# Fitting an antibody to a PUA domain protein

How does an antibody grip a surface where oily and charged groups lie side by side? This site, on a PUA domain protein from Archaea, mixes phenylalanines and a methionine with lysine, arginine and glutamate. Covering the hydrophobic groups is favorable, but stripping water from their charged neighbors carries a cost.

The target sequence: MRVVVADEAVPFVRDGRSAFAKHVVAVDDAIRPFDEVLIVDRFDNLIGTGKALLSACEITSFMRGVAVDVRSGTGGN

The starting antibody Fv, with its heavy and light variable domains: VH: QVQLVESGGGVVQPGRSLRLSCAASGFTISLYDMHWVRQTPDRGLEWVAIITDFSGKTFYADSVKGRFTISRDNYKNTLYLQMNSLRAEDTAVYFCARDPDINSDSFPMGYWGQGTLVTVSS VL: DIQMTQSPSTLSASVGDRVTITCRASQSIGNDLAWYQQKPGKAPKLLIYKASTLQTGVPSRFSGSGSGTEFTLTISGLQPDDFVTYYCLQERKGLTFGQGTKVEIK

Here is the predicted structure of the unmutated complex.
């Protein structure tokens, strides 16, 4: 299951920082809290992995909150 | 250096519309959460609206939902507040504000403009 | 939906005094609270965020404490420029200011 973040959030996720709900631009509808997810950019390139902390519905509707607790970023620039 | 300059305030009759602008300099507006906050001597500060950084999600105070729209033009580096169906209680000084840090899950509006006065009177 | 009740509305004090301003939230906001100072005719200035973290450039006589529903701003050794208005802001769910506390010279 995938979480897509805005381009400007990509470097932070690659560095292993959490993905905020406000930065998620697309999300698989089936995601539930504690699911393991892939974090990708808009080109479907893997930028990190982690655990969802919010449901798909909450990710799209919340002003604030951590959407994914990032376990591992892909690193680099 | 970070600067925010509001404009577009003025005197307007109830039921009319007005658009406020907030010209940003010293930073790229789409990298930060941007807010409108208004103030009157009687009621103090009231948060009005936010547009989130690149994702552009918008949220409004209940008092303005359905009447006000926050937006931005990234080419002009400018934030807007479209105010429709104005009421006397919308009379206030309107500030735009920016969060202090990029990529934060916190909204402590750290940078503010000087404000623009909107007067809604019959 | 979160209401912020700030007290007192007006506070009289002298230069050098220690004063405390309180904000109470209608439900728990963790530490998602900020304090602002506002001088007449100026925009608000951020003093403290995350309940207790001092913003860069803010004098150490300002301090914040609290979590959950009750928060305090303490000013130790009031200076002449401190006789202005203070607001709290909750950032947990939406954004809600307290109604303000005006600190006046006695």
């Amino acid at each position: 299951m995938r979480v897509v973040v805005a381009d400007e959030a990509v470097p932070f996720v690659r560095d292993g920082r959490s993905a905020f709900a406000k930065h998620v631009v697309a999300v698989d509808d089936a995601i539930r809290p504690f699911d393991e997810v892939l974090i990708v950019d808009r080109f479907d390139n893997l930028i990190g992995t982690g655990k969802a902390l919010l449901s798909a519905c909450e990710i799209t509707s919340f002003m604030r909150g951590v959407a994914v607790d990032v376990r591992s970023g892909t690193g680099g620039n | 250096q970070v600067q925010l300059v509001e404009s577009g305030g003025g005197v307007v009759q109830p039921g009319r519309s007005l658009r406020l602008s907030c010209a940003a300099s010293g930073f790229t507006i789409s990298l930060y959460d941007m807010h409108w906050v208004r103030q009157t001597p009687d009621r103090g500060l009231e948060w009005v609206a936010i547009i989130t950084d690149f994702s552009g999600k918008t949220f409004y105070a209940d008092s303005v939902k359905g009447r006000f729209t926050i937006s931005r033009d990234n080419y002009k580096n400018t934030l807007y507040l479209q105010m429709n169906s104005l009421r006397a209680e919308d009379t206030a000084v309107y500030f735009c504000a920016r969060d202090p840090d990029i990529n934060s899950d916190s909204f402590p509006m750290g940078y503010w403009g000087q404000g623009t006065l909107v007067t809604v009177s019959s | 939906d979160i209401q912020m009740t700030q007290s007192p509305s007006t506070l009289s004090a002298s230069v050098g005094d220690r004063v405390t301003i309180t904000c109470r939230a209608s439900q728990s906001i963790g530490n998602d609270l900020a304090w602002y100072q506002q001088k007449p005719g100026k925009a608000p200035k951020l003093l403290i965020y995350k309940a207790s973290t001092l913003q860069t450039g803010v004098p150490s006589r300002f301090s914040g404490s609290g979590s959950g529903t009750e928060f305090t701003l303490t000013i130790s050794g009031l200076q002449p420029d401190d006789f202005v208005t203070y607001y709290c802001l909750q950032e947990r769910k939406g954004l809600t200011f307290g109604q303000g506390t005006k600190v006046e010279i006695k």

Every structure and every effect on binding here came from computational prediction, not from measurement. Numbering runs sequentially along each chain, without an antibody numbering scheme.

In the starting model, heavy CDR-H2 lay against the target's Glu8, Lys22 and His23, and CDR-H3 reached Phe12, Phe20 and the loop carrying Met63 and Arg64. The light chain met that same loop. Each variant was built on, and compared with, the best design so far, which we will call the reference.

## Heavy phenylalanine 54 to asparagine

Changing heavy phenylalanine 54 to asparagine made the design rank lower. The CDR-H2 ring had rested against the target's Glu8, and the variant could not be placed with confidence. A small amide probably offered too little nonpolar surface.

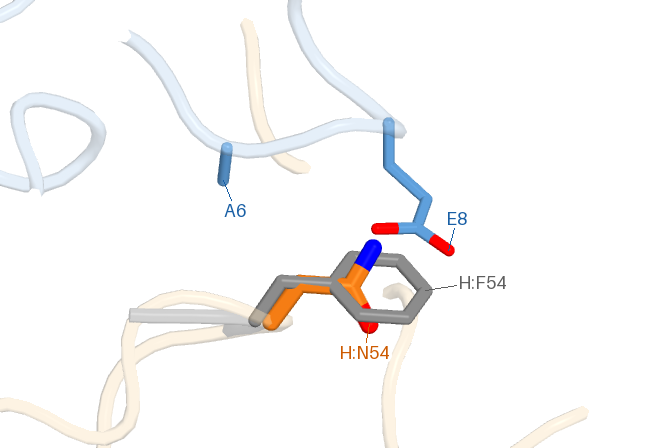
Heavy phenylalanine 54 to asparagine, overlaid on the earlier pose near target Ala6 and Glu8, with the old side chain gray, the new one orange and target residues blue. Each close-up shows one of several predicted models, with close polar atoms joined by dashes; the text goes by what most predictions agree on, which may be fewer bonds.

## Heavy isoleucine 102 to alanine

The mutation of heavy isoleucine 102 to alanine left the ranking about level. In CDR-H3, isoleucine had leaned on the target's Phe12, whereas alanine made no consistent contact. That hydrophobic touch apparently contributed little.

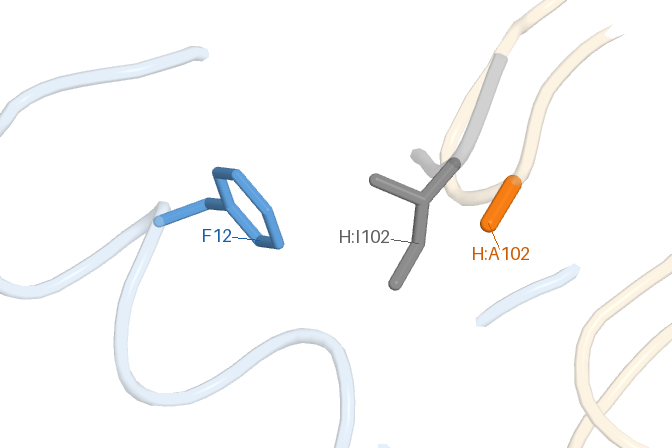
Heavy isoleucine 102 to alanine, beside target Phe12.

## Light glycine 94 to glutamate

Light glycine 94 to glutamate was predicted to be tolerated, without a gain. Both residues only grazed the target's Met63 from CDR-L3, so the added charge seemed to have little to help or disturb.

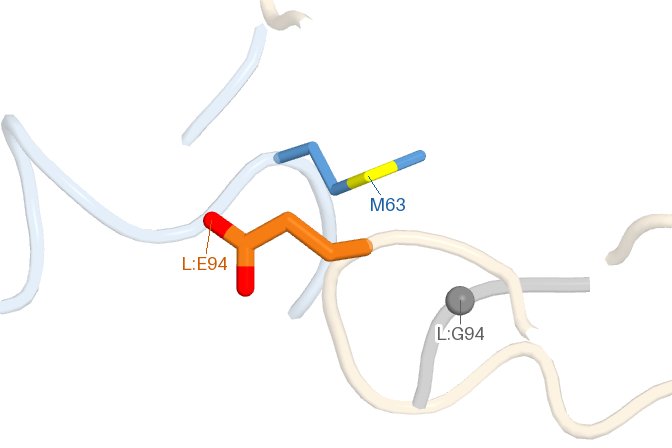
Light glycine 94 to glutamate, near target Met63.

## Heavy aspartate 53 to histidine

Heavy aspartate 53 to histidine was expected to hurt. The CDR-H2 aspartate had sat against the target's His23 and hydrogen-bonded to it; with histidine, the pose became uncertain. The bulkier ring may have fitted poorly there.

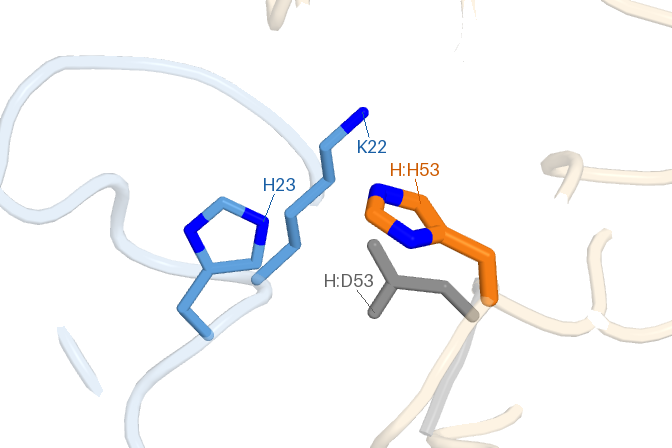
Heavy aspartate 53 to histidine, with target Lys22 and His23.

## Heavy asparagine 103 to aspartate, light arginine 92 to lysine and light glycine 94 to tyrosine

Together, heavy asparagine 103 to aspartate, light arginine 92 to lysine and light glycine 94 to tyrosine ranked about the same as the reference. Heavy position 103 let go of the target's Phe12 and Phe20, light position 92 lost its faint contact with Arg64, and heavy Asp105 released Gly65. The new tyrosine, however, settled against Met63. Gains and losses may have cancelled, but the individual effects could not be separated.

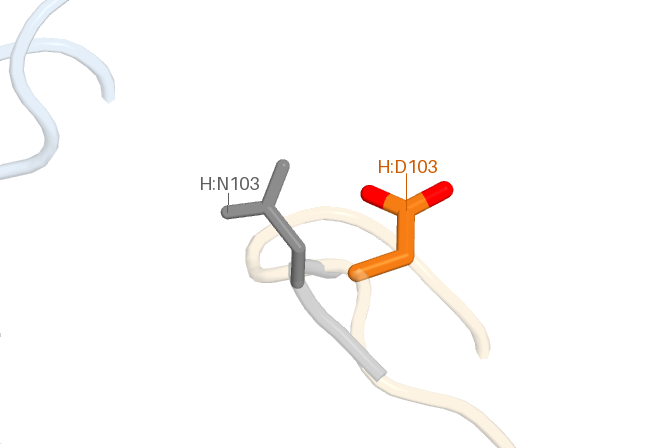
Heavy asparagine 103 to aspartate, with the old binder overlaid on the new pose and no target residue close enough to draw.

## Heavy phenylalanine 54 to proline

With heavy phenylalanine 54 to proline, the antibody was predicted to bind worse. No reliable pose emerged once the ring beside the target's Glu8 was gone. Proline restricts the backbone, but since asparagine also ranked lower, the missing ring was the simpler explanation.

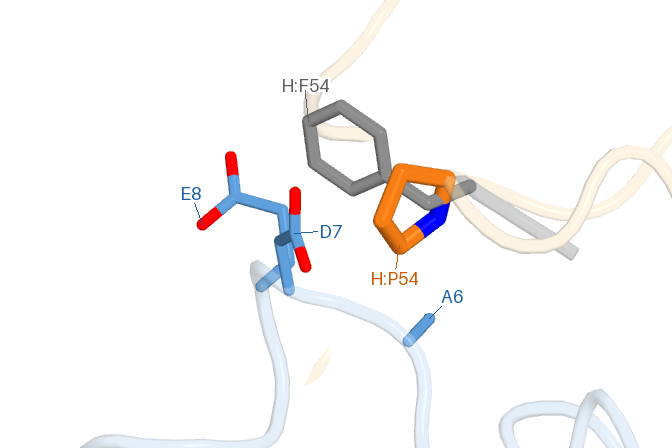
Heavy phenylalanine 54 to proline, near target Ala6, Asp7 and Glu8.

## Heavy aspartate 105 to glutamate

Heavy aspartate 105 to glutamate made little predicted difference. From CDR-H3, aspartate had formed a salt bridge with the target's Arg64 and hydrogen bonds with Arg64 and Gly65. The longer glutamate kept only the packing on Phe20. That polar network evidently mattered less than its appearance suggested.

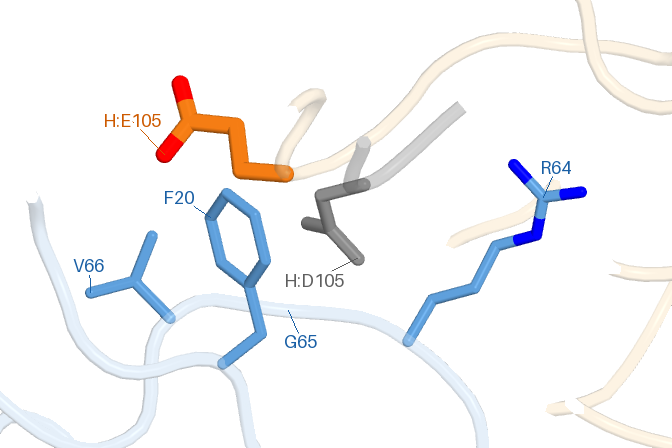
Heavy aspartate 105 to glutamate, among target Phe20, Arg64, Gly65 and Val66.

## Heavy aspartate 99 to asparagine

The variant carrying heavy aspartate 99 to asparagine ranked far higher and became the reference. Neither side chain made lasting contact with the target. Elsewhere, heavy Phe54 gained packing on the target's Phe12, while heavy Asp33 stopped packing on Lys22. Removing a charge at the base of CDR-H3 may have resettled the loops, though the contacts alone did not explain so large a gain.

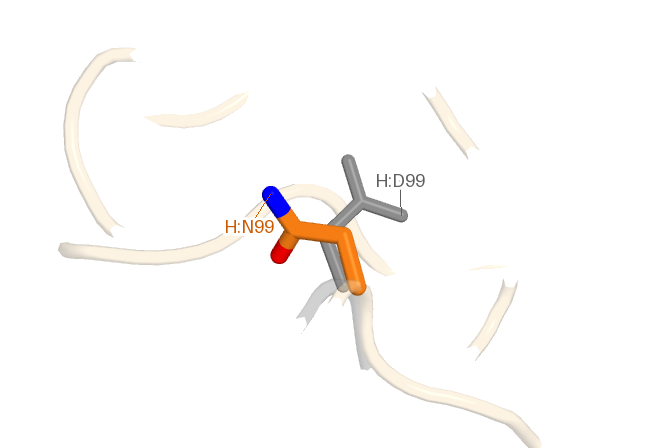
Heavy aspartate 99 to asparagine, with no target residue near enough to be shown.

## Heavy phenylalanine 107 to tryptophan

Heavy phenylalanine 107 to tryptophan was predicted to be severely damaging. Both rings lay against the target's Met63 and Arg64, and heavy Asp33 regained its packing on Lys22. But heavy Ile102 left Phe12, and heavy Asn103 lost a hydrogen bond that it made to His23 in the new reference. The larger indole plausibly displaced the rest of CDR-H3.

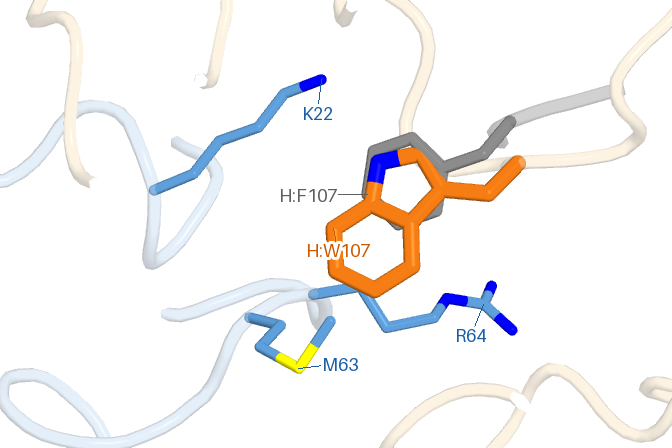
Heavy phenylalanine 107 to tryptophan, with target Lys22, Met63 and Arg64.

## Heavy phenylalanine 54 to leucine

Heavy phenylalanine 54 to leucine ranked far lower. By now the ring covered the target's Glu8, Ala9, Phe12 and His23, and leucine retained these except for Phe12. Neighboring heavy residues also loosened their hold on Phe12 and His23, which new contacts with Arg64 did not offset. Hydrophobicity alone seemed insufficient without the reach of an aromatic ring.

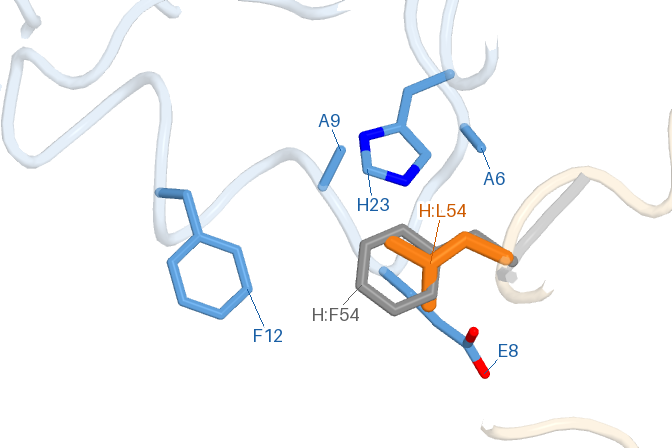
Heavy phenylalanine 54 to leucine, among target Ala6, Glu8, Ala9, Phe12 and His23.

## Heavy aspartate 105 to methionine

Much worse binding was predicted for heavy aspartate 105 to methionine. Methionine lay on the target's Phe20 and Val66 and kept the backbone hydrogen bond to Arg64, but gave up the salt bridge and the bond to Gly65. Glutamate had shed those too without penalty, in an earlier reference, so the trouble may have been a nonpolar chain in a polar spot.

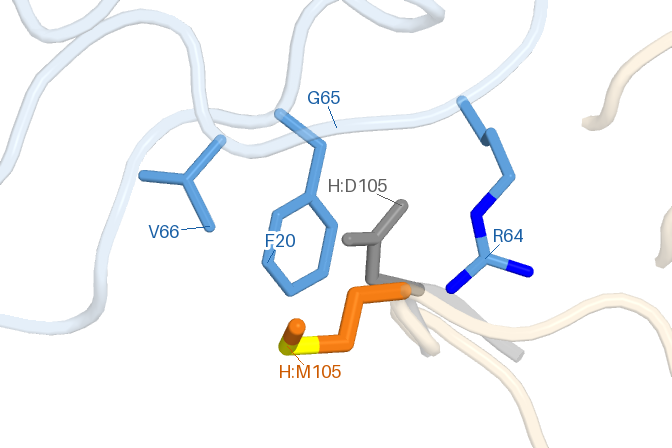
Heavy aspartate 105 to methionine, with target Phe20, Arg64, Gly65 and Val66.

## Heavy aspartate 53 to serine

Heavy aspartate 53 to serine was predicted to be advantageous, and it joined Asn99 in the reference. Serine kept the hydrogen bond to the target's His23, while giving up the packing there and a salt bridge with Lys22. A small hydroxyl may have supplied that bond without histidine's bulk or the cost of burying aspartate's charge.

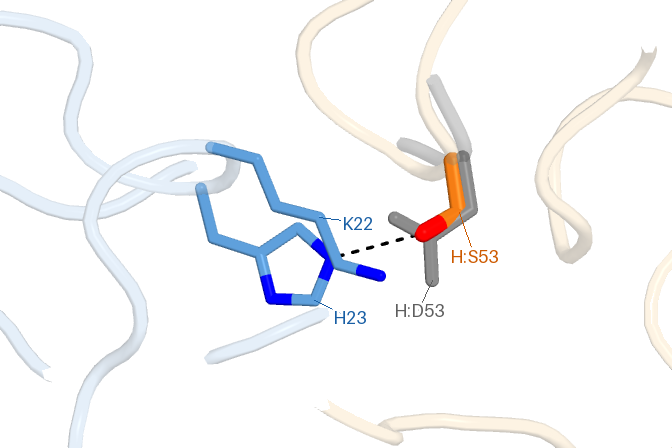
Heavy aspartate 53 to serine, beside target Lys22 and His23.

## Heavy lysine 57 to isoleucine, serine 104 to leucine and phenylalanine 107 to aspartate

Combining heavy lysine 57 to isoleucine, serine 104 to leucine and phenylalanine 107 to aspartate was expected to hurt badly. Lysine had hydrogen-bonded to the target backbone at Ala21, Val24 and Ile59, serine's backbone had bonded to Lys22, and the ring had covered Lys22, Met63 and Arg64. The variant had no dependable pose. Losing the amine and putting a charge in place of the ring were both plausible causes, but neither was isolated.

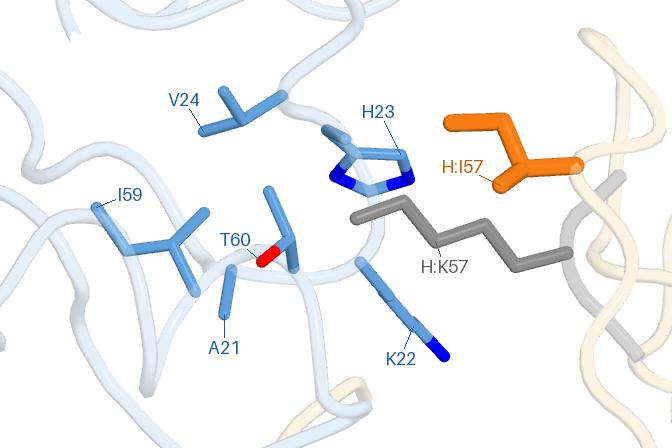
Heavy lysine 57 to isoleucine, near target Ala21, Lys22, His23, Val24, Ile59 and Thr60.

## Heavy phenylalanine 54 to glycine

Heavy phenylalanine 54 to glycine ranked far below the reference. Where the ring had spanned the target's Glu8, Ala9, Phe12 and His23, glycine merely brushed Ala6 and Glu8. Heavy Leu31 picked up contact with Glu8, but apparently could not stand in for the ring.

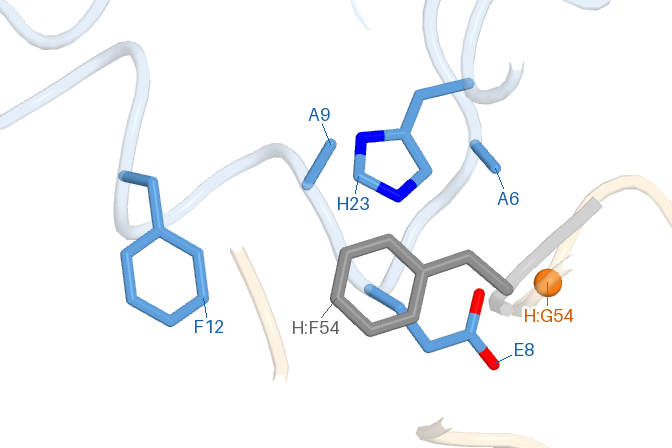
Heavy phenylalanine 54 to glycine, with target Ala6, Glu8, Ala9, Phe12 and His23.

## Light aspartate 32 to threonine

Light aspartate 32 to threonine was predicted to be neutral, so the reference stood. This CDR-L1 position still packed on the target's Arg64, but its salt bridge disappeared, as did that of heavy Asp105. Light Lys50 also ceased to sit close to the arginine, and relief of that repulsion may have balanced the losses.

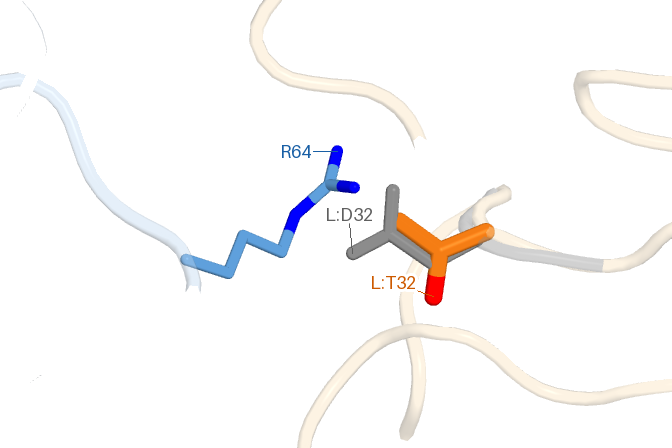
Light aspartate 32 to threonine, beside target Arg64.

## Heavy aspartate 105 to asparagine, heavy serine 106 to tyrosine and light aspartate 32 to threonine

The trio of heavy aspartate 105 to asparagine, heavy serine 106 to tyrosine and light aspartate 32 to threonine was predicted to bind better, and all were carried forward. Asparagine kept the packing on the target's Phe20 and Gly65 and the hydrogen bond to Gly65's backbone. Tyrosine, like serine, only skimmed Arg64, while threonine packed against it.

Arg64 lost its salt bridges and its hydrogen bonds to heavy position 105 and light Glu91, and light Arg92 replaced Lys50 as a nearby like charge. The contacts thus offered no clear reason for the gain. Threonine alone had been neutral, which pointed to the heavy mutations or to the combination.

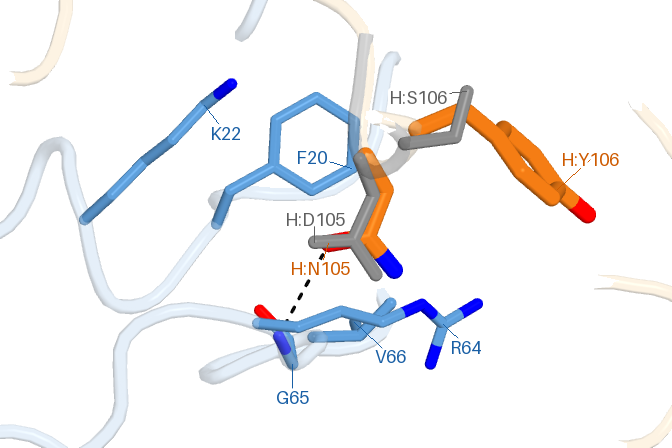
Heavy aspartate 105 to asparagine and serine 106 to tyrosine, with target Phe20, Lys22, Arg64, Gly65 and Val66.

## Heavy threonine 52 to tryptophan, heavy phenylalanine 54 to asparagine and light glutamate 91 to glutamine

The design ranked far lower with heavy threonine 52 to tryptophan, heavy phenylalanine 54 to asparagine and light glutamate 91 to glutamine. Threonine had rested on the target's Lys22, the ring had covered the patch around Phe12, and glutamate had been at the fringe of Arg64. The variant's placement was uncertain. Asparagine 54 had already ranked lower alone, making it a likely contributor, though tryptophan may also have crowded Lys22.

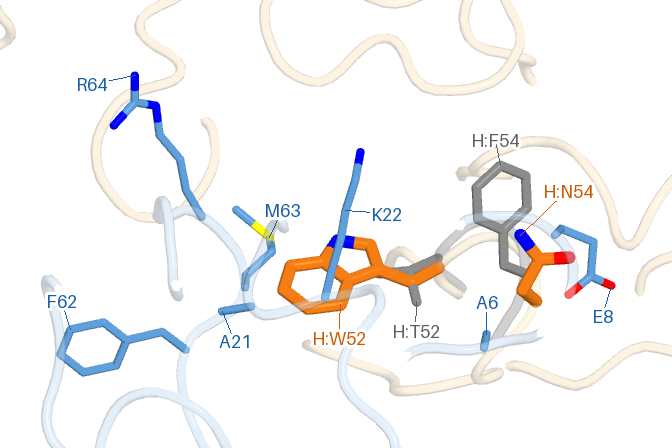
Heavy phenylalanine 54 to asparagine and threonine 52 to tryptophan, overlaid on the earlier pose near target Ala6, Glu8, Ala21, Lys22, Phe62, Met63 and Arg64.

## What this target wants from a binder

The best design carried heavy Ser53, Asn99, Asn105 and Tyr106 with light Thr32. It ranked far higher than the start, and its interface was predicted with confidence.

Its sequence: VH: QVQLVESGGGVVQPGRSLRLSCAASGFTISLYDMHWVRQTPDRGLEWVAIITSFSGKTFYADSVKGRFTISRDNYKNTLYLQMNSLRAEDTAVYFCARNPDINSNYFPMGYWGQGTLVTVSS VL: DIQMTQSPSTLSASVGDRVTITCRASQSIGNTLAWYQQKPGKAPKLLIYKASTLQTGVPSRFSGSGSGTEFTLTISGLQPDDFVTYYCLQERKGLTFGQGTKVEIK

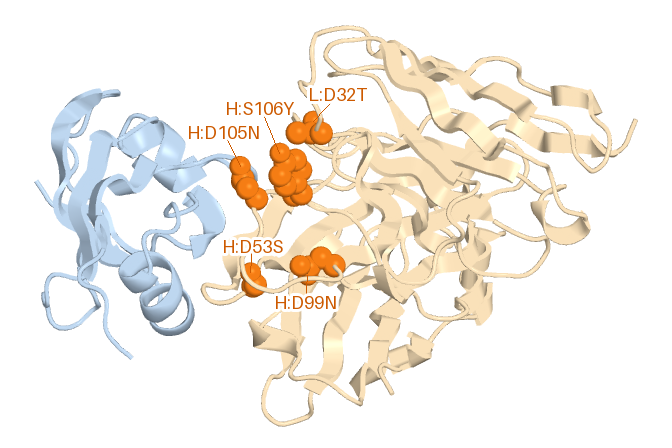
The whole final complex, with the target pale blue, the binder pale orange and side chains that differ from the start as orange spheres.

The predictions favored phenylalanine at heavy 54, over the target's Glu8, Ala9, Phe12 and His23, and at heavy 107, against Lys22, Met63 and Arg64. They favored a small hydrogen-bonding side chain at heavy 53, a neutral amide at heavy 99 and a polar residue at heavy 105. Heavy Asp33 paired with Lys22, heavy Lys57 bonded to the target backbone, and heavy Ile50, heavy Phe59 and light Leu95 surrounded Met63, though none of these was varied alone.

They disfavored every tested replacement of heavy Phe54, larger side chains at heavy 53 and 107, and methionine at heavy 105. Salt bridges to Arg64 appeared dispensable, and the best design had exchanged several aspartates for neutral polar residues. Overall, the predictions favored well-fitted rings and uncharged hydrogen bonding over pairing every charge on the target.